Nanobody variants against an HTH hxlR-type domain-containing protein

Target, an HTH hxlR-type domain-containing protein from Bacteroidota: MKTKQQAIIEKICPLEFAVNTISGKWKIPIIWRINEGEKRPSEMLRGIVSVDRRVLNQQLKELEGDGILSKKSFNELPPRVEYTLTPLGEKLVEVLWKLNAWGELLMEEKANN

Starting nanobody, numbered sequentially along the chain: QVQLVESGGGLVQAGGSLRLSCAASGFTFSDYAMAWFRRAPGKEREFVAAIAARRGRAFYTDSVKGRFTISRDHAKNTVSLQMNSLRPEDTAVYYCAAKPIGENYGHAQHYDYWGQGTRVTVSA

Here is the predicted structure of the unmutated complex.
């Protein structure tokens, strides 16, 4: 007999899992700026309106933990940290591009109504 | 002061190739994503291709994917569009455009700077 937890895991929808992984205000803007070639948290902090450093660093840590970003630390003065897309992150960007195209259709639909 | 100057347009037969070029000046090239848009006769301007500001990652509208290649040269401050397997439907004025790092490559309203355009005519 399967446990209730095992039955729940077997029913997890990959789509719902993916959407939950990238949900929130900040994940998509961060991924997109790194797709552009920004690597340092300080660059992203300047470019993403209303995010503070603590929140940004937590989002980056979560994206790294989910395998979307890779972090590289440099022993410099001052210390430097860089983030880049992993191969999984690169594939996610392709998905986000298609979702953006759908979002443009949705925005056009609302502008016409 | 900012200038985007397209070149390389012309008349070509279906199945042929053209390479468009865009020379950029007056801004820090690596701070901008670059794109090509086109306007066919009687139609609105549509997105064709974009390339990330600091990487070679590129995005294409579905109708040109596999036929067109966007590239950029940071040493020369140029962006190019190699157009292969051209079809009569590709006939349009092609515009080079620049937008700051951010989101939404495909939406013309996010582009700060525009070139004057170069005409591409593809005959049957």
């Amino acid at each position: 007999m399967k446990t209730k937890q095992q039955a729940i895991i077997e029913k997890i929808c990959p789509l719902e899992f993916a959407v939950n992984t990238i949900s929130g205000k900040w994940k998509i803007p961060i991924i997109w700026r790194i797709n552009e070639g920004e690597k340092r948290p300080s660059e992203m902090l300047r470019g993403i309106v209303s995010v503070d450093r603590r929140v940004l660093n937590q989002q980056l840590k979560e994206l790294e933990g989910d395998g979307i970003l890779s972090k590289k630390s440099f022993n410099e003065l001052p210390p430097r940290v860089e983030y880049t897309l992993t191969p999984l992150g690169e594939k996610l960007v392709e998905v986000l591009w298609k979702l953006n195209a759908w979002g443009e259709l949705l925005m056009e639909e609302k502008a016409n109504n | 002061q900012v200038q985007l100057v397209e070149s390389g347009g012309g008349l070509v037969q279906a199945g042929g190739s053209l390479r468009l070029s865009c020379a950029a000046s007056g801004f820090t090239f690596s701070d901008y994503a670059m794109a090509w848009f086109r306007r066919a006769p009687g139609k609105e301007r549509e997105f064709v291709a974009a390339i990330a500001a600091r990487r070679g990652r590129a995005f294409y509208t579905d109708s040109v994917k596999g036929r067109f290649t966007i590239s950029r040269d940071h040493a020369k401050n140029t962006v190019s569009l190699q157009m292969n397997s051209l079809r009569p439907e590709d006939t349009a004025v092609y515009y080079c455009a620049a937008k700051p790092i951010g989101e939404n490559y495909g939406h013309a309203q996010h582009y700060d700077y525009w070139g004057q355009g170069t005409r591409v005519t593809v005959s049957a």

All structures here are predicted, and every binding outcome is computed from their interfaces rather than measured.

1. Q: What does E103I, in the nanobody's CDR3, do to the starting design? A: Predicted affinity is higher, and this variant becomes the current lead. Glu103 only grazes the target's helical Trp32, whereas isoleucine rests against it, probably a better match for the nonpolar ring. Elsewhere, binder Arg55 trades packing on target Glu36 and Gly37 for a hydrogen bond to Asn35, and binder Arg57 loses its salt bridge to target Glu94.

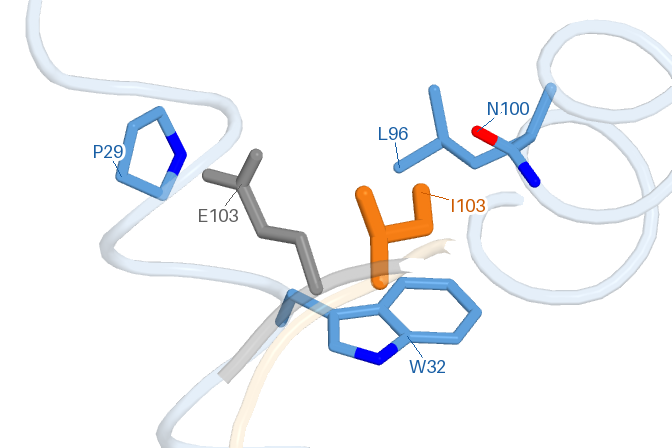
E103I, with the old side chain gray, the new one orange, and target residues including Pro29 and Trp32 blue. Dashes in these pictures mark polar contacts in a single prediction; the text goes by what most predictions agree on, which may be fewer bonds.

2. Q: How do the CDR3 mutations I101P, I103Y and N104G fare together? A: Predicted binding is reduced, so the lead stands. Pro101 keeps isoleucine's contact with target Glu36 but loses Arg33 and Glu38. Tyr103 reaches target Ile28 as well as Trp32, position 104 stays peripheral, and binder Arg57 leaves target Val93. The lost packing may outweigh the gain, but no single mutation can be blamed.

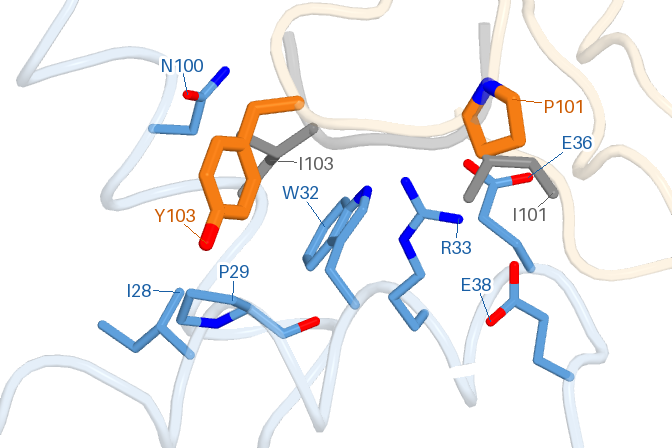
I103Y and I101P beside target Ile28, Trp32, Arg33, Glu36 and Glu38.

3. Q: What about A33L in CDR1 with G102A and H110Y in CDR3? A: The set is predicted to weaken binding greatly and is dropped. In the lead, Ala33 skims target Glu36, the Gly102 backbone hydrogen-bonds to target Trp32, and His110 makes no lasting contact. The variant cannot be placed reliably on the target. All three side chains grow, so crowding is one possible cause.

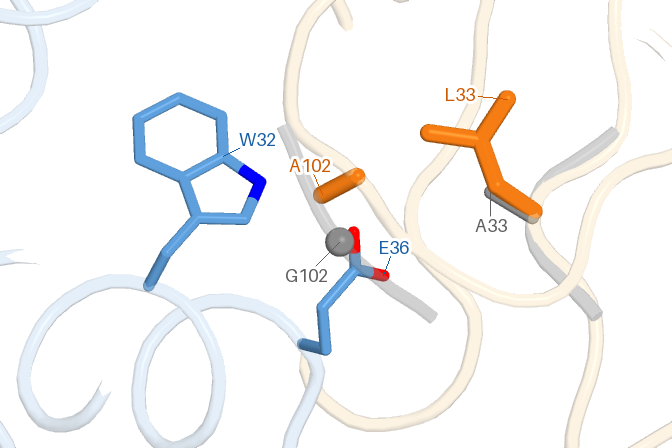
G102A and A33L laid onto the earlier design's pose, near target Trp32 and Glu36.

4. Q: What happens with N104G alone? A: Predicted binding is improved, and Gly104 joins the lead. Asn104 lightly brushes target Asn100 and Glu104, while glycine has no consistent partner. The contacts do not explain the gain, though glycine's backbone freedom might help the loop settle.

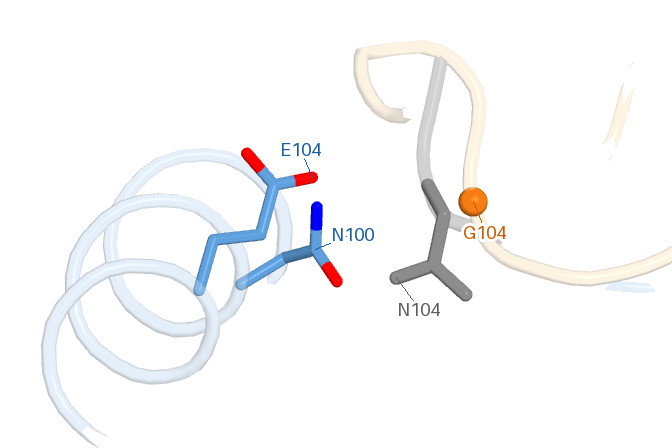
N104G near target Asn100 and Glu104.

5. Q: How does the lead respond to R55Q in CDR2? A: Predicted affinity is far lower, so arginine stays. Arg55 packs against target Asn35, hydrogen-bonds to its backbone and side chain, and forms a salt bridge with target Glu90. With glutamine, no dependable binding arrangement emerges. It is shorter and neutral, and probably cannot sustain that network.

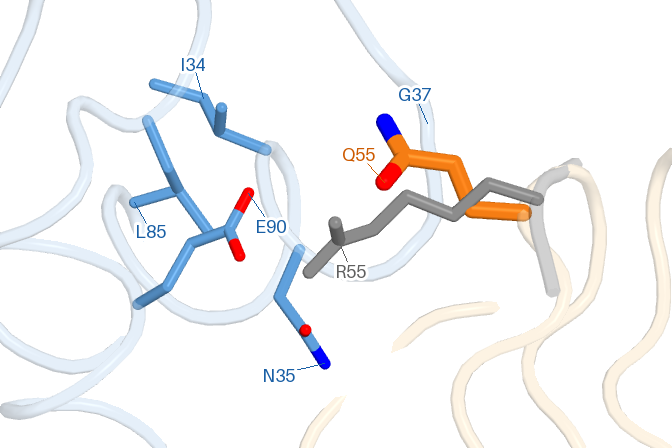
R55Q with target Asn35 and Glu90.

6. Q: What follows from A52T and R55S in CDR2, plus I101P? A: Predicted binding is sharply reduced, and none is kept. The lead's Ala52 lies against target Glu36, its Arg55 links target Asn35 and Glu90, and its Ile101 spans target Arg33, Glu36 and Glu38. The variant's placement is uncertain. Losing arginine could suffice, given variant 5, but the effects are not separated.

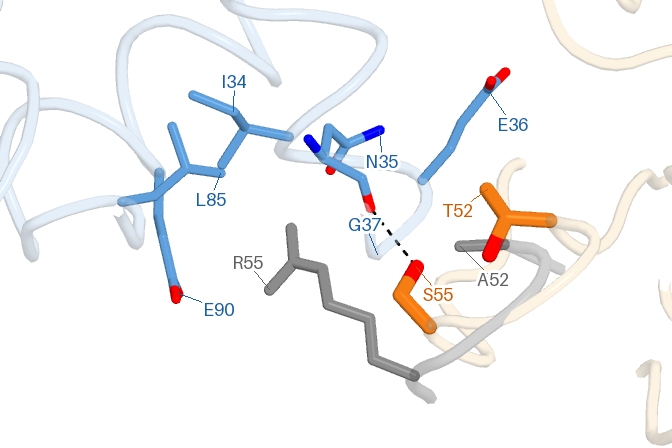
R55S and A52T near target Asn35, Glu36 and Glu90.

7. Q: How does I103F compare with the current lead? A: It is predicted to diminish binding, so the lead is unchanged. Isoleucine contacts target Trp32, and phenylalanine adds Ile28 and Pro29 on the same helix. The contacts alone do not account for the loss. A rigid ring may fit awkwardly here, which would also agree with Tyr103 in variant 2.

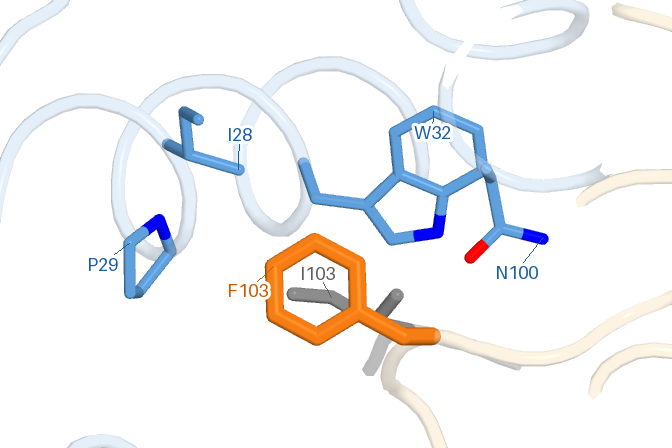
I103F beside target Ile28, Pro29 and Trp32.

8. Q: What is the effect of R57W in CDR2? A: Predicted affinity is much lower, and Arg57 is retained. Arginine pairs with the charge of target Glu90, hydrogen-bonds to that residue's backbone and leans on target Val93. The variant yields no trustworthy complex, plausibly because a bulky, uncharged ring suits this acidic spot poorly.

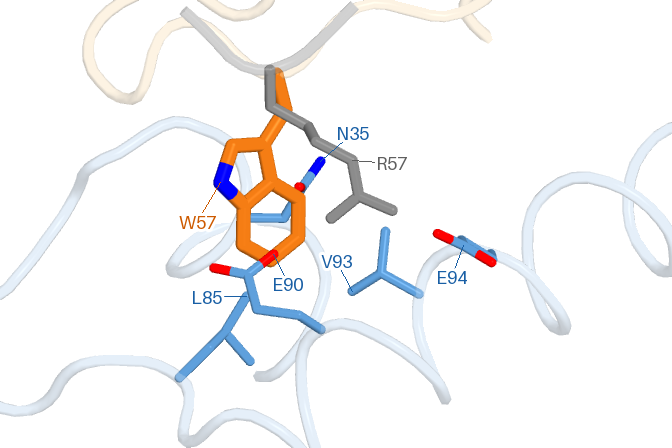
R57W laid onto the earlier design's pose, with target Glu90, Val93 and Glu94.

9. Q: What if R55S and I101P come with Y105I in CDR3? A: Together they are predicted to weaken binding severely, and the lead holds. Besides replacing Arg55 and Ile101, this removes Tyr105, which lies against target Trp32, Glu36 and Trp97 and hydrogen-bonds to Glu36. No clear binding mode remains, and the share due to Y105I is unknown.

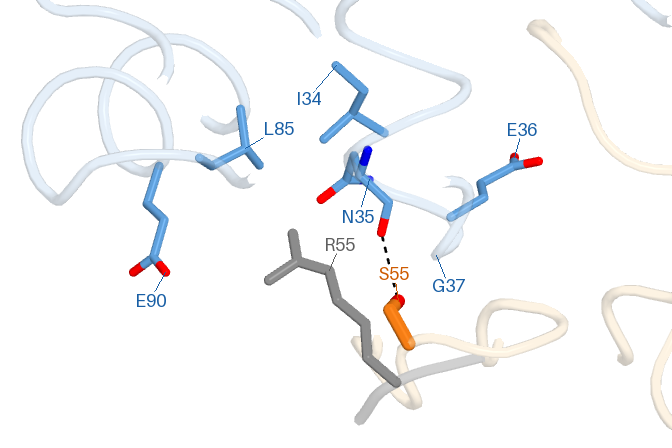
R55S among target Asn35, Glu36 and Glu90.

10. Q: What does H107R in CDR3 do? A: It is predicted to boost binding and is carried forward. Histidine hardly reaches target Glu104, whereas arginine lies against both Glu104 and Met107 on a target helix. Its length probably helps, and its charge may suit the glutamate, although no salt bridge is seen. The backbone hydrogen bond to target Trp32 also shifts from binder Gly102 to Ile103.

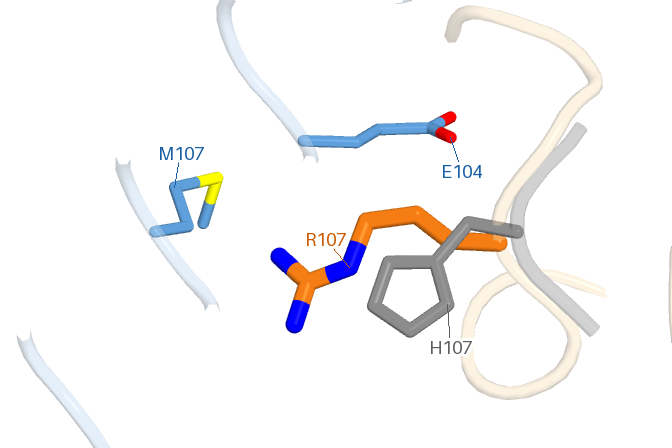
H107R with target Glu104 and Met107.

11. Q: How does A53H in CDR2 fare? A: Predicted binding is greatly reduced, so alanine stays. Ala53 hydrogen-bonds to target Glu36 through its backbone, and the variant finds no convincing position. Histidine has the same backbone groups, which suggests that its larger side chain prevents the close approach.

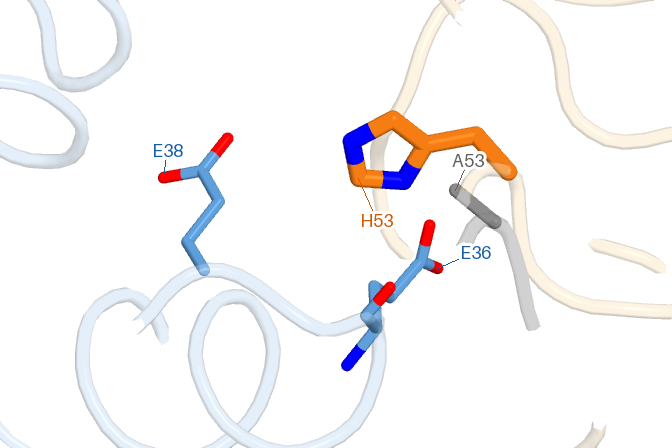
A53H near target Glu36 and Glu38.

12. Q: What comes of G102Y in CDR3? A: Predicted affinity is far lower, and the mutation is discarded. Gly102 sits at the edge of contact with target Trp32, Arg33 and Glu36. Tyr102 takes over the backbone hydrogen bond to Trp32 from binder Ile103, and binder Arg55 gains contact with target Gly37. These small shifts hardly explain the drop, so the loop may need glycine's size or flexibility.

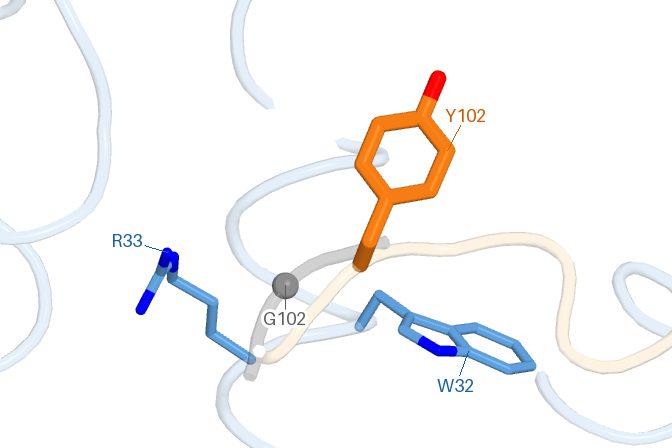
G102Y beside target Trp32 and Arg33.

13. Q: How do I103E, Y105M and H110D, all in CDR3, perform together? A: They are predicted to strengthen binding, and all three enter the lead. Position 103 returns to glutamate, exchanging its backbone hydrogen bond to target Trp32 for packing against Pro29. Met105 still touches target Glu36 and Trp97, but gives up tyrosine's contact with Trp32 and hydrogen bonds to Asn35 and Glu36. Position 110 has no stable contact before or after. The gain is not evident from these contacts and cannot be assigned to one mutation.

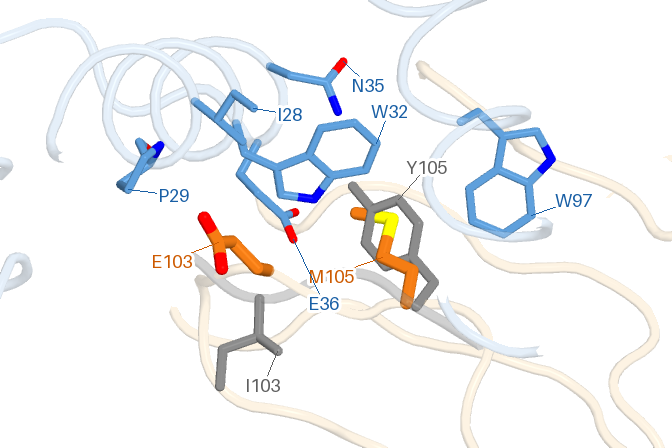
Y105M and I103E with target Pro29, Trp32, Glu36 and Trp97.

14. Q: What results from A52K and F59T in CDR2, with R107K? A: The trio is predicted to diminish binding drastically, leaving the lead as it is. Ala52 normally meets target Glu36, Phe59 covers target Trp32, Val93 and Trp97, and Arg107 touches target Glu104 and Met107. The variant has no reliable orientation. Crowding at 52 or lost aromatic packing at 59 could be responsible, but neither is tested alone.

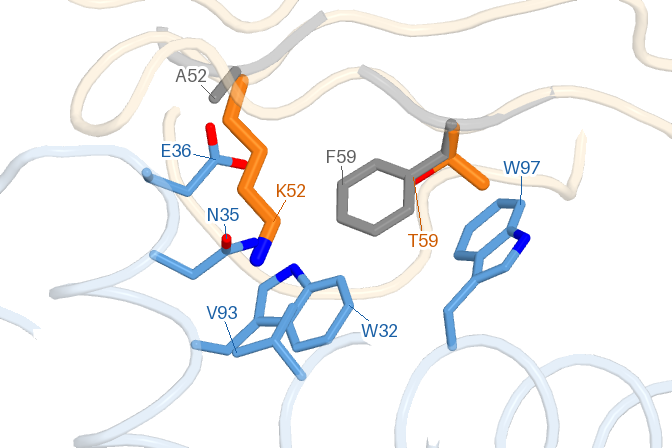
F59T and A52K laid onto the earlier design's pose, near target Trp32, Glu36, Val93 and Trp97.

15. Q: What about G102D? A: Predicted binding is much reduced, so glycine remains. In the current lead, the Gly102 backbone again hydrogen-bonds to target Trp32, while the aspartate variant cannot be confidently positioned. Since neutral tyrosine also fares badly, losing glycine probably matters more than adding charge.

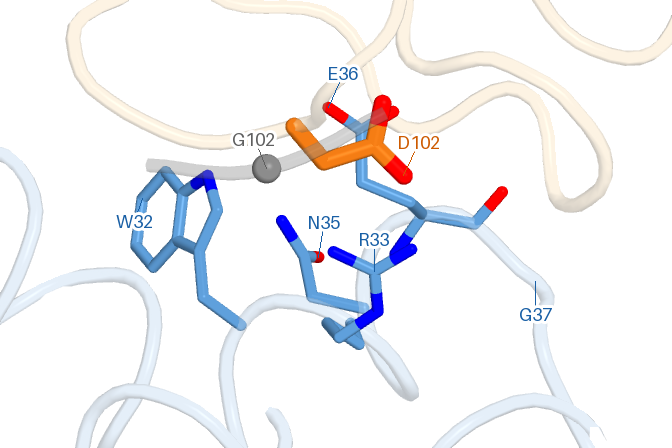
G102D laid onto the earlier design's pose, with target Trp32, Arg33 and Glu36.

16. Q: What does I101P do by itself? A: Predicted affinity is much lower, and Ile101 is kept. Proline preserves the backbone hydrogen bond to target Arg33 but loses isoleucine's packing against Arg33, Glu36 and Glu38. Binder Arg54 picks up contact with target Glu38, apparently too little to compensate. The isoleucine side chain seems important, though proline may also constrain the loop.

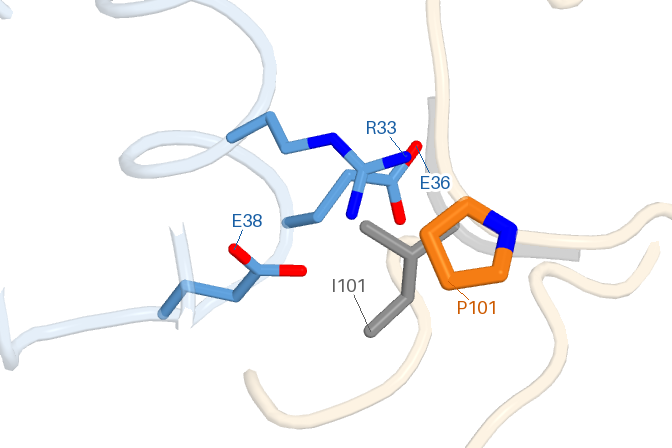
I101P beside target Arg33, Glu36 and Glu38.

The best design overall is variant 13, with predicted affinity far higher than the start. It carries N104G, Y105M, H107R and H110D, with position 103 back at glutamate.

Final nanobody: QVQLVESGGGLVQAGGSLRLSCAASGFTFSDYAMAWFRRAPGKEREFVAAIAARRGRAFYTDSVKGRFTISRDHAKNTVSLQMNSLRPEDTAVYYCAAKPIGEGMGRAQDYDYWGQGTRVTVSA

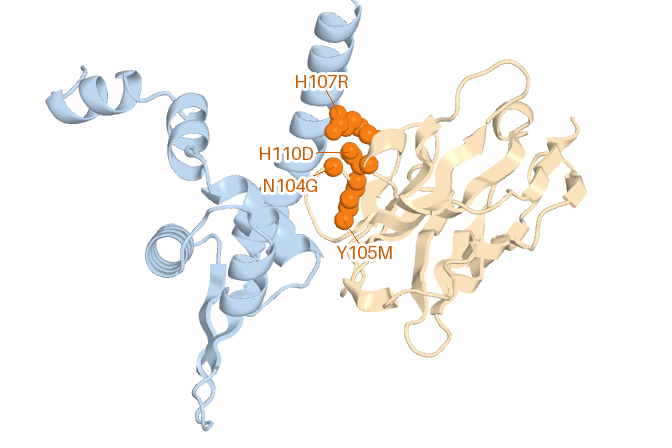
The whole final complex, with the target pale blue, the binder pale orange, and side chains that differ from the start as orange spheres.

The predictions favor a binder whose CDR2 meets the target's acidic residues with arginines. Arg55 and Arg57 both engage target Glu90, and the neutral replacements tried sharply reduce predicted binding. Binder Arg54 pairs with target Glu43, Phe59 covers target Trp32, Val93 and Trp97, and framework Phe47 also meets Trp97, although none of these three is varied alone.

In CDR3, the predictions favor isoleucine at 101 against target Arg33, Glu36 and Glu38, glycine at 104, and a long arginine at 107 reaching target Glu104 and Met107. Isoleucine at 103 helps in the starting background, while Glu103, Met105 and Asp110 are supported only as a set. The predictions argue against proline at 101, an aromatic ring at 103, and enlarging Ala53 or Gly102, where the binder's backbone itself meets the target.